# Reading mutations at a minibinder's interface with a PadR domain

The target is the transcription regulator PadR N-terminal domain-containing protein from Bacillota.

Target sequence: MARAKFQTLTEQMFYILLCLRTECCGTDVMEQVRQLTRDRVTVGPGTLYSLLDSFLQAGMIRETRVEGRKRSYLITEAGQKALEEEYRRLQILTADYEACTGERRRLE

Starting binder: SKNFKLKSLEEVERLIRRARREYEEQQEKFREMRRASREEAERDGLSPEEKRERQKYIDERQQMYEDFYEAYMDFLEEQERQLQQQQ

Predicted starting complex, target first:
């Protein structure tokens, strides 16, 4: 059983969850992440499988539909909360950088 | 046209080779997962039904992976066909 330890999200995790705010299958997620990030972030099928499996075990996404071999997913309330917490963490990180830049000016 | 996501046959061929290698690596991970699950079930004295349920879970995860792999290979092969037709 996967442990609930997504206190921070990697870039791939962040963008996958962001895309799964709408119902989406795995190959579409790979394409959407590439498009959204303008090729800065790519996710191969092995990595995608591992992350989706981890998200399922942590309750951050749910499987919504299976049509033959095509599997679709959607973010859960827990996944949305994790996404929002990471967004806030990043805001704090950038604010800390700005504060230190001001601290550097004072040290002149 | 603008639906191409890959730039060259060389890139597509590299991705196909990588995907096949990753497939073999992932199959080995499933074999290890099954072995570990069986050893844990014996250690914990699980019933035959509980053992079957654990193996079924792994079967479902493996099927999920197989579905992704197959879809990704279909995508790569289609990109290959489109790029070859441009030669």
């Amino acid at each position: 059983m996967a442990r609930a330890k997504f206190q921070t999200l990697t870039e791939q995790m962040f963008y996958i969850l962001l895309c799964l705010r709408t119902e989406c299958c795995g190959t579409d997620v790979m394409e959407q992440v590439r498009q959204l990030t303008r090729d800065r972030v790519t996710v191969g099928p092995g990595t995608l499988y591992s992350l989706l499996d981890s998200f399922l075990q942590a309750g951050m996404i749910r499987e919504t539909r299976v049509e033959g071999r095509k599997r679709s997913y959607l973010i859960t309330e827990a996944g949305q909360k994790a996404l929002e917490e990471e967004y806030r963490r990043l805001q704090i990180l950038t604010a800390d950088y700005e504060a230190c830049t001001g601290e550097r000016r004072r040290l002149e | 046209s603008k639906n191409f996501k890959l730039k060259s046959l060389e890139e597509v061929e590299r991705l196909i080779r990588r995907a096949r290698r990753e497939y073999e690596e992932q199959q080995e991970k499933f074999r290890e997962m099954r072995r570990a699950s069986r050893e844990e079930a014996e250690r914990d004295g699980l019933s035959p039904e509980e053992k079957r349920e654990r193996q079924k879970y792994i079967d479902e995860r493996q099927q999920m992976y197989e579905d992704f792999y197959e879809a990704y290979m279909d995508f790569l092969e289609e990109q290959e066909r489109q790029l070859q037709q441009q030669q």

All structures and outcomes here are computed predictions, not measurements.

## Round 1: Phe30Ile + Arg61Tyr

Carrying Phe30Ile + Arg61Tyr, the modelled complex appears less stable than with the starting binder, which stays our working design. Binder Phe30, on helix 1, rests against target Tyr49. Binder Arg61, on helix 2, makes a backbone hydrogen bond with that tyrosine and a salt bridge to target Asp53. The mutant cannot be placed reliably. Tyrosine cannot supply that salt bridge, but either mutation could be responsible.

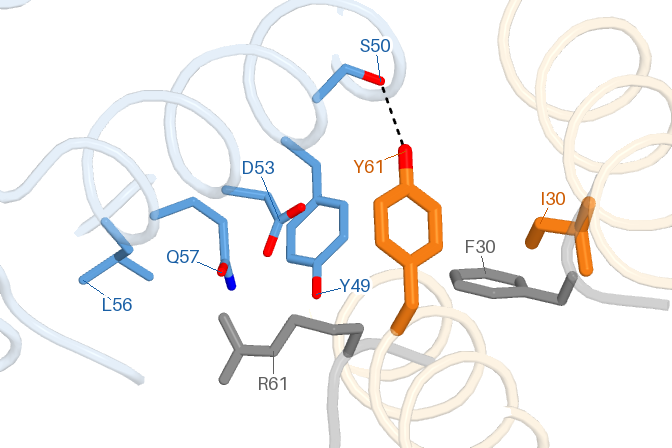
Phe30Ile + Arg61Tyr near target Tyr49, Asp53 and Gln57, with old side chains gray, new ones orange and target residues blue. Throughout, dashed lines are the polar contacts of just the one model drawn; the discussion ignores those that don't recur across predictions.

## Round 2: Phe68Ser + Glu70Gln

Per the model, binding moves downward after Phe68Ser + Glu70Gln. On binder helix 2, Phe68 lies against target Gly26 and Glu70 pairs with target Arg69. The mutant has no dependable docked structure, and since it gives up hydrophobic bulk and a charge together, their costs can't be separated.

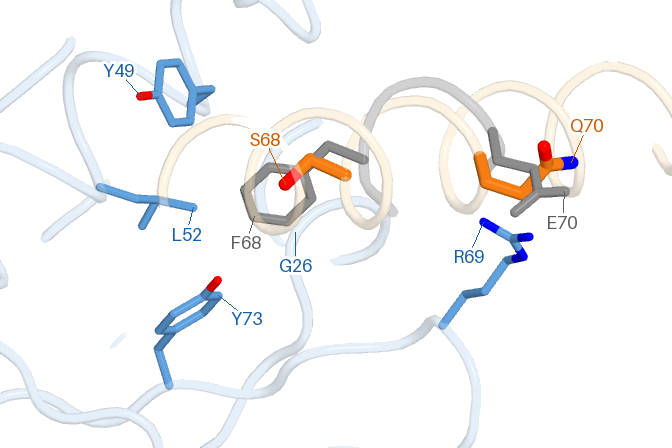
Phe68Ser + Glu70Gln with target Gly26, Tyr49 and Arg69.

## Round 3: Arg61Tyr + Met64Asp

Introduce Arg61Tyr + Met64Asp and you get a decline in predicted binding. Binder Met64 nestles among target Tyr49, Leu52, Leu56, Arg71 and Tyr73. Burying a short, charged aspartate in that largely hydrophobic pocket is probably costly. However, the salt bridge to target Asp53 goes too, and the mutant's placement is uncertain.

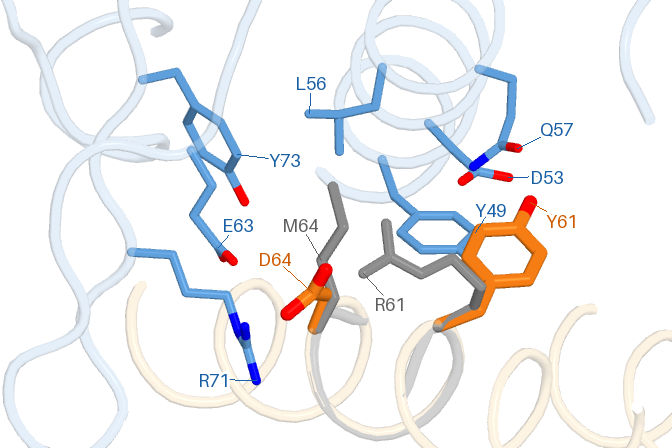
Arg61Tyr + Met64Asp laid onto the earlier design's pose, beside target Tyr49, Asp53, Leu56 and Tyr73.

## Round 4: Ala71Leu

According to the prediction, the Ala71Leu variant binds about as well as the working design. Binder Ala71 only grazes target Thr27, while leucine reaches target Arg69 and Lys70. Extra hydrophobic contact with these charged residues apparently buys little, so alanine stays.

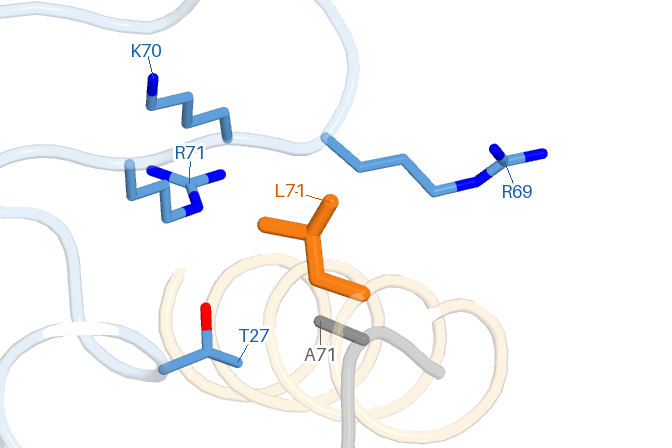
Ala71Leu beside target Thr27, Arg69 and Lys70.

## Round 5: Arg61Val + Gln62Tyr

Basically, Arg61Val + Gln62Tyr pushes predicted binding nowhere, and isn't kept. Binder Val61 leans on target Tyr49 without bridging to Asp53, and binder position 62 loses its faint touch on that tyrosine.

The binder also shifts. Its Phe4 meets target Arg40, and its Tyr65 and Tyr69 meet target Pro45. Meanwhile, its Met64 leaves target Leu56 and Arg71, and its Asp67 loses the salt bridge to that arginine. The gains and losses may cancel.

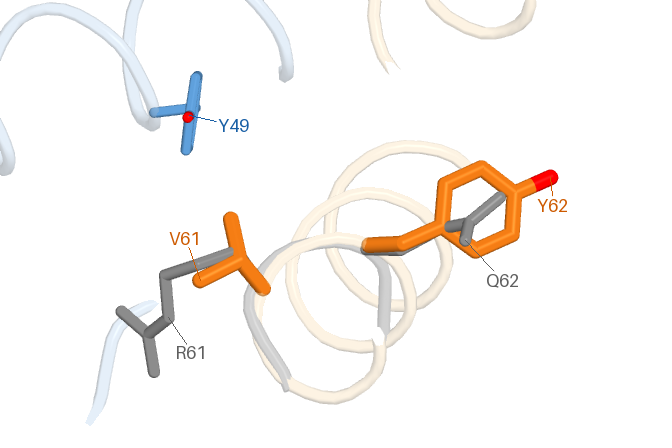
Arg61Val + Gln62Tyr near target Tyr49, with the old binder laid onto the new pose.

## Round 6: Phe68Lys + Ala71Ile

Honestly, the Phe68Lys + Ala71Ile mutant looks like a big step backward in the prediction. No reliable binding mode emerges. Leucine was tolerated at binder position 71, so the likelier culprit is lysine, which puts a charge where a ring met target Gly26. Isoleucine suits helices less well than alanine and could contribute.

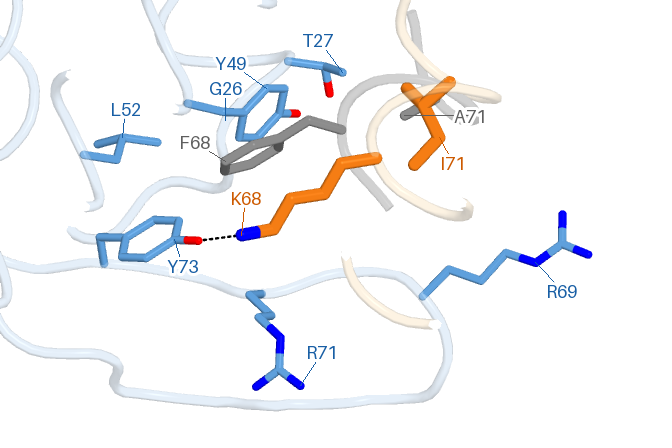
Phe68Lys + Ala71Ile with target Gly26, Thr27, Tyr49 and Leu52.

## Round 7: Glu22Leu + Tyr72Phe

With Glu22Leu + Tyr72Phe, the computed complex appears less stable than the working design's. Binder Glu22, on helix 1, skims target Gly46, while binder Tyr72, on helix 2, covers target Met30 and Pro45. Both mutations remove hydrogen-bonding groups, but the mutant's geometry is too uncertain to show which matters.

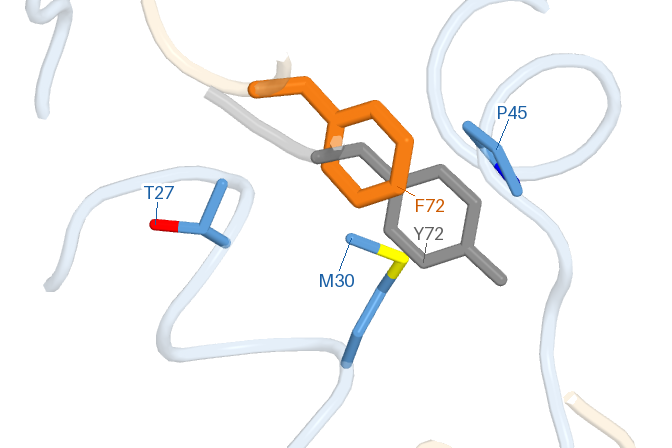
Tyr72Phe beside target Thr27, Met30 and Pro45.

## Round 8: Tyr72Arg

Per the model, Tyr72Arg moves binding downward. The mutant has no trustworthy placement, but this time the effect belongs to one position. A flexible, charged arginine is presumably a poor substitute for an aromatic ring against the target's nonpolar Met30 and Pro45.

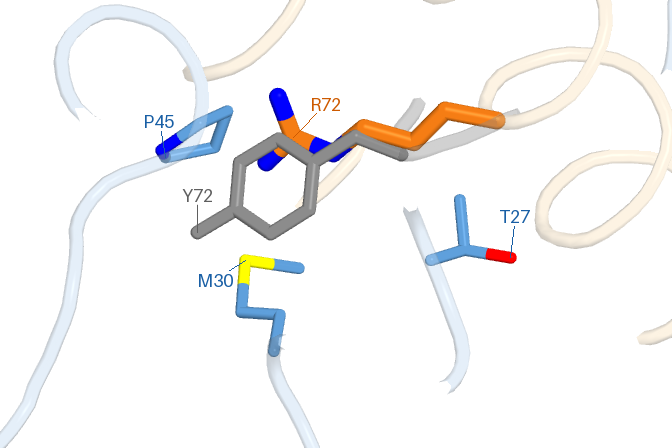
Tyr72Arg beside target Thr27, Met30 and Pro45.

## Round 9: Glu11Gln + Tyr65Phe

Introduce Glu11Gln + Tyr65Phe and predicted binding improves, making this the working design. Binder Phe65 keeps the contact with target Tyr49, and binder Gln11 brushes target Arg34 where glutamate had no steady partner.

Elsewhere, binder Phe4 meets target Asp28, binder Arg18 hydrogen-bonds to target Thr42, and binder Glu22 hydrogen-bonds to the backbone of target Thr47. Dropping the hydroxyl may make the ring easier to bury, though neither mutation is tested alone.

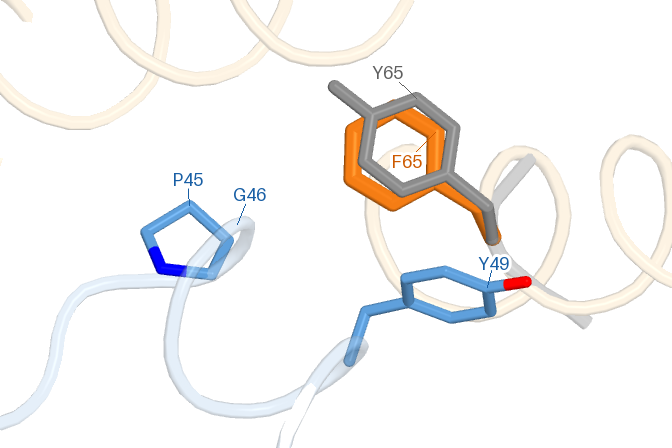
Tyr65Phe with target Pro45, Gly46 and Tyr49.

## Round 10: Ala71Glu

The Ala71Glu variant is predicted to bind better than the working design, and replaces it. Alanine hardly reaches the target, whereas glutamate lies against target Cys25, Thr27 and Lys70. Since leucine gained nothing in round 4, polarity and a negative charge near the lysine may matter more than size.

Binder Lys2 also gains a salt bridge to target Asp28, and binder Arg61 and Phe65 settle against target Tyr49 and Pro45, respectively. Some contacts lapse, including the hydrogen bond to target Thr47.

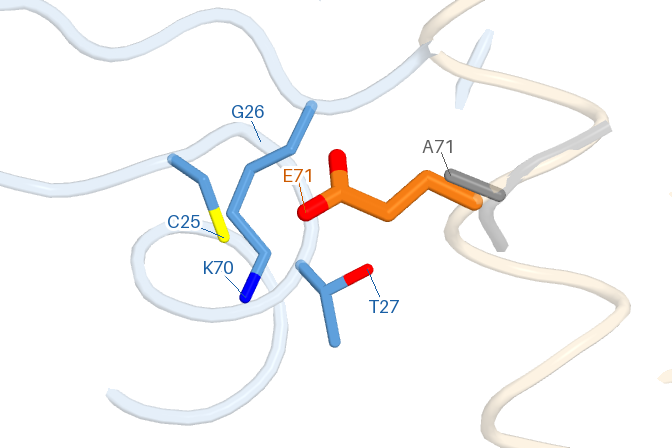
Ala71Glu with target Cys25, Gly26, Thr27 and Lys70.

## Round 11: Tyr69Phe

Basically, Tyr69Phe pushes predicted binding downward. Binder Tyr69 only brushes target Pro45, and phenylalanine holds no lasting contact, so the local picture explains little. The cost may be indirect: binder Phe68 gains contacts, but the Lys2 salt bridge and the Arg61 and Phe65 packing that the binder picked up in round 10 disappear.

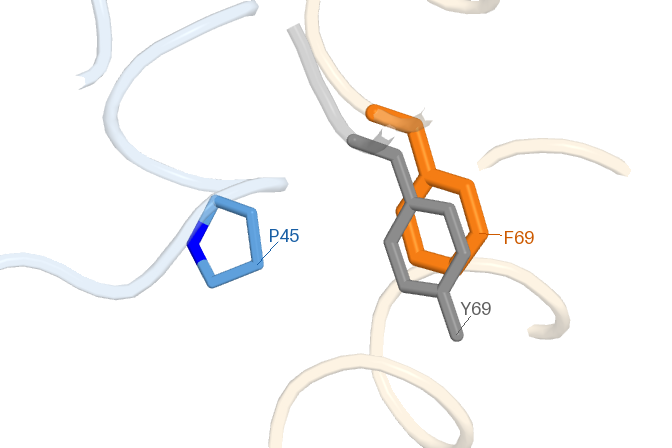
Tyr69Phe near target Pro45.

## Round 12: Phe4Asn + Glu71His

Honestly, Phe4Asn + Glu71His looks like a large setback for modelled binding. Binder Phe4, in the N-terminal loop, spreads across target Asp28, Glu31 and Gln32. Asparagine instead touches target Gln35 and makes a backbone hydrogen bond with target Arg34, while binder Lys2 loses target Asp28.

Binder His71 keeps target Lys70 and hydrogen-bonds to target Thr27, but lacks glutamate's charge. The new hydrogen bonds seem not to repay the lost ring, the lost charge, or both.

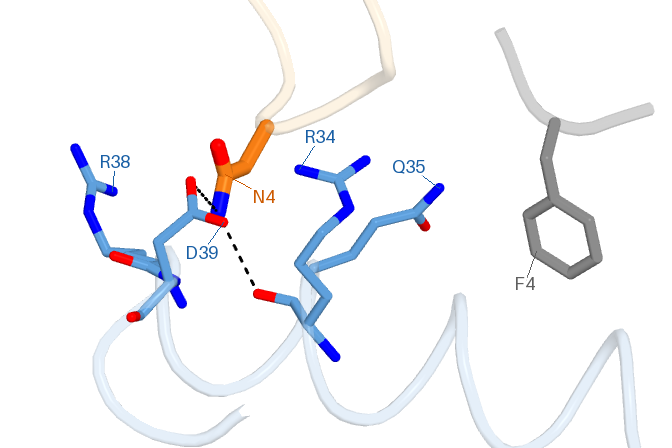
Phe4Asn near target Arg34 and Gln35, with the old binder laid onto the new pose.

## Round 13: Gln11Tyr + Glu22Asn

Carrying Gln11Tyr + Glu22Asn, the predicted complex appears far less stable. In the working design, Glu22 sits against target Gly44 and Pro45 and hydrogen-bonds to the backbone of target Gly46. Asparagine may be too short for that. Tyrosine also adds bulk where binder Gln11 skims target Arg34 and Asp39. Without a reliable mutant structure, the cause stays open.

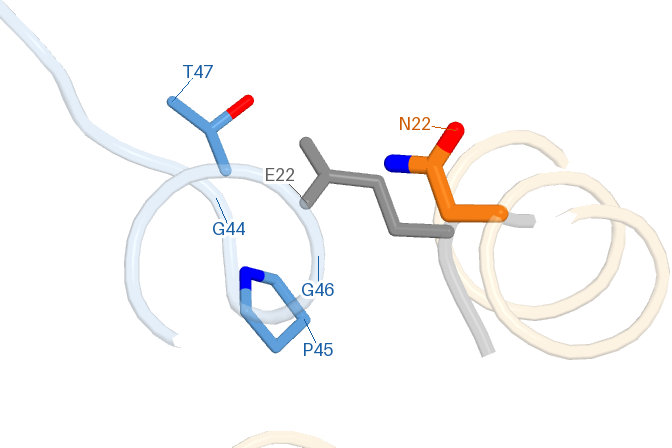
Glu22Asn beside target Gly44, Pro45, Gly46 and Thr47.

## Round 14: Ala19Ile + Phe68Ile

Per the model, binding moves upward after Ala19Ile + Phe68Ile, and both join the working design. Binder Ile19, on helix 1, offers target Pro45 more hydrophobic surface than alanine did. Binder position 68 keeps target Tyr49 but trades target Leu52, Arg71 and Tyr73 for Pro45.

Binder Tyr72 adds target Thr27 and Glu31, while binder Glu22 leaves the proline. A snugger nonpolar fit around that proline is a plausible explanation, with credit going to the pair.

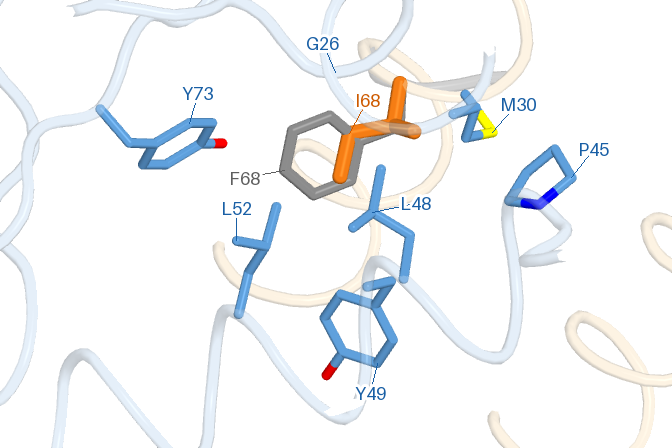
Phe68Ile among target Pro45, Tyr49, Leu52 and Tyr73.

## Round 15: Phe4Arg + Lys5Glu

Introduce Phe4Arg + Lys5Glu and you get no real shift in predicted binding, so the pair isn't kept. Binder Phe4 contacts target Asp28, Glu31, Gln32 and Gln35, and binder Lys5 grazes the last of these. Neither replacement finds a steady partner. The contacts don't explain the tie, which cautions against blaming round 12 on the lost ring alone.

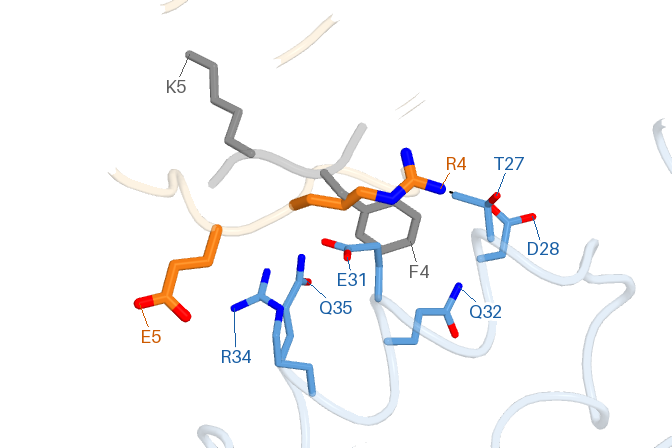
Phe4Arg + Lys5Glu near target Asp28, Glu31, Gln32 and Gln35.

## Round 16: Glu22Tyr + Phe65Trp

According to the prediction, Glu22Tyr + Phe65Trp binds far worse than the working design. Binder Glu22 touches target Gly44, and binder Phe65 fits against target Pro45, Gly46 and Tyr49. Larger side chains may crowd this stretch, where glycines let the binder approach the backbone, but no dependable model confirms a clash.

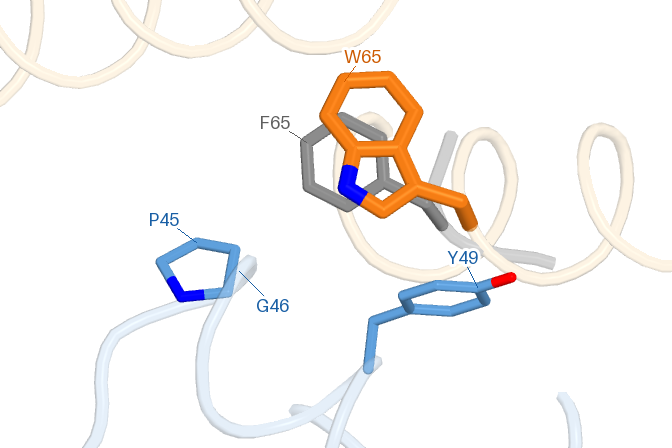
Phe65Trp with target Pro45, Gly46 and Tyr49.

## Round 17: Ile16Met + Glu70Asp

Basically, Ile16Met + Glu70Asp leaves expected binding where it is, and the working design stands. Binder position 16 has no steady target contact either way. Binder Glu70 rests against target Arg69, whereas Asp70 forms a salt bridge with it, as does binder Asp67. Such pairs may add little when water competes for the charges.

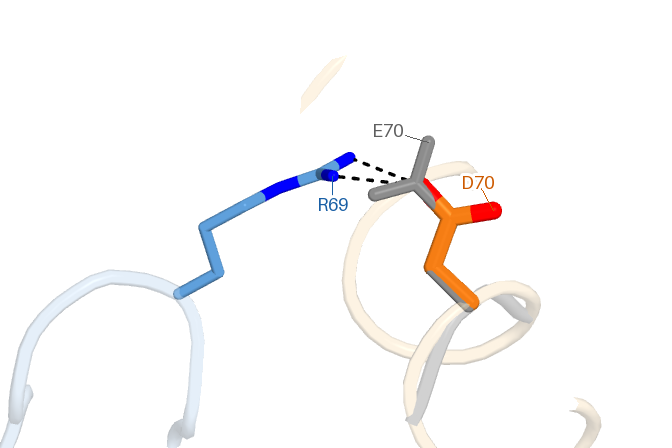
Glu70Asp beside target Arg69.

## Round 18: Phe75Asn

Honestly, the Phe75Asn mutant looks like a major loss of predicted affinity. Binder Phe75, on helix 2, lies across target Thr27 and Glu31, and the small, polar asparagine holds neither. The binder's Lys2 and Phe4 also lose packing against target Asp28, and its Phe4 leaves target Gln32. The ring may therefore both cover the target helix and help seat the binder's loop.

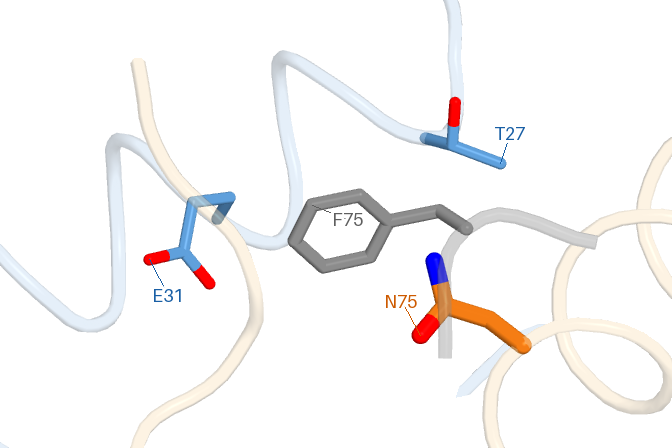
Phe75Asn beside target Thr27 and Glu31.

## Round 19: Leu6Ser + Arg18Leu

With Leu6Ser + Arg18Leu, the modelled complex appears about as stable as the working design's, and neither mutation is kept. Binder Leu6, in the loop, only skims target Glu31 and Arg34, and binder Arg18 now just grazes target Thr42, so losing those touches probably costs little. Binder Lys7 gains a salt bridge to target Glu31 but also nears the target's positive Arg34, which may offset it.

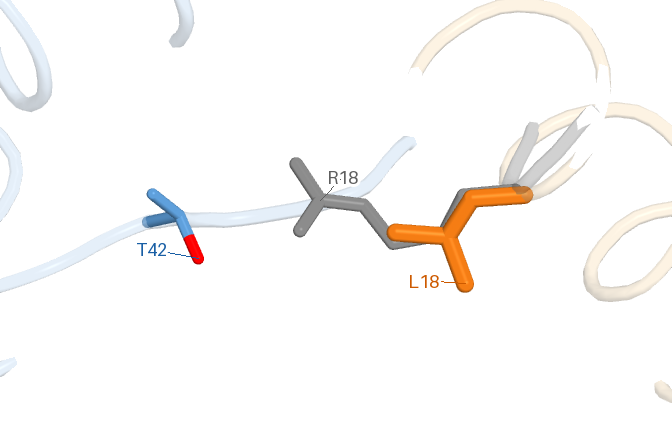
Arg18Leu near target Thr42.

## The best design and what the predictions favor

The best design is that of round 14, carrying Glu11Gln + Ala19Ile + Tyr65Phe + Phe68Ile + Ala71Glu. It is predicted to bind far better than the start, and its interface is modelled with confidence.

Final binder: SKNFKLKSLEQVERLIRRIRREYEEQQEKFREMRRASREEAERDGLSPEEKRERQKYIDERQQMFEDIYEEYMDFLEEQERQLQQQQ

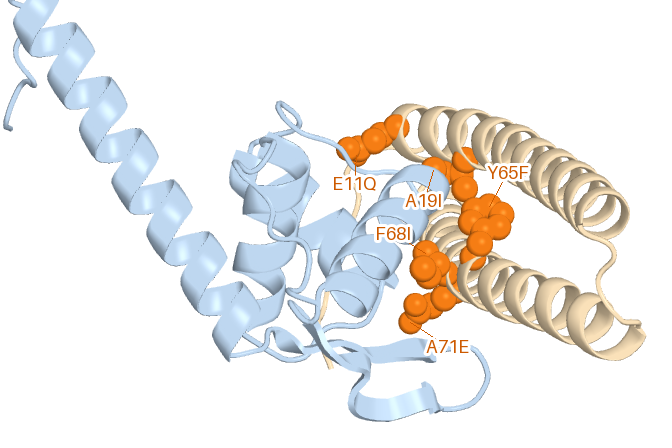
The final complex, with the target pale blue, the binder pale orange and side chains that differ from the start as orange spheres.

The predictions favor a hydrophobic center over target Pro45 and Tyr49. On the binder, that means isoleucines at 19 and 68, phenylalanine at 65, and Met64 reaching toward target Leu52, Leu56 and Tyr73. These positions were only mutated in pairs, so their individual roles are inferred.

Single mutations give firmer support to the binder's aromatic Phe75 and Tyr72 along the target helix bearing Thr27, Met30 and Glu31. They also favor tyrosine over phenylalanine at binder position 69, and binder Glu71 beside target Lys70.

Around this center, the best model pairs opposite charges: binder Lys2 with target Asp28, binder Arg61 with target Asp53, binder Asp67 with target Arg71, and binder Asp74 with target Arg69. Extra salt bridges don't automatically improve predicted binding, and binder positions 4, 5, 6, 16, 18 and 70 tolerate some change.

The predictions argue against trading the binder's rings at 72 and 75 for charged or small polar side chains. More tentatively, they disfavor polar or charged residues at binder positions 64 and 68, and extra bulk at 22 and 65, facing target Gly44 to Gly46.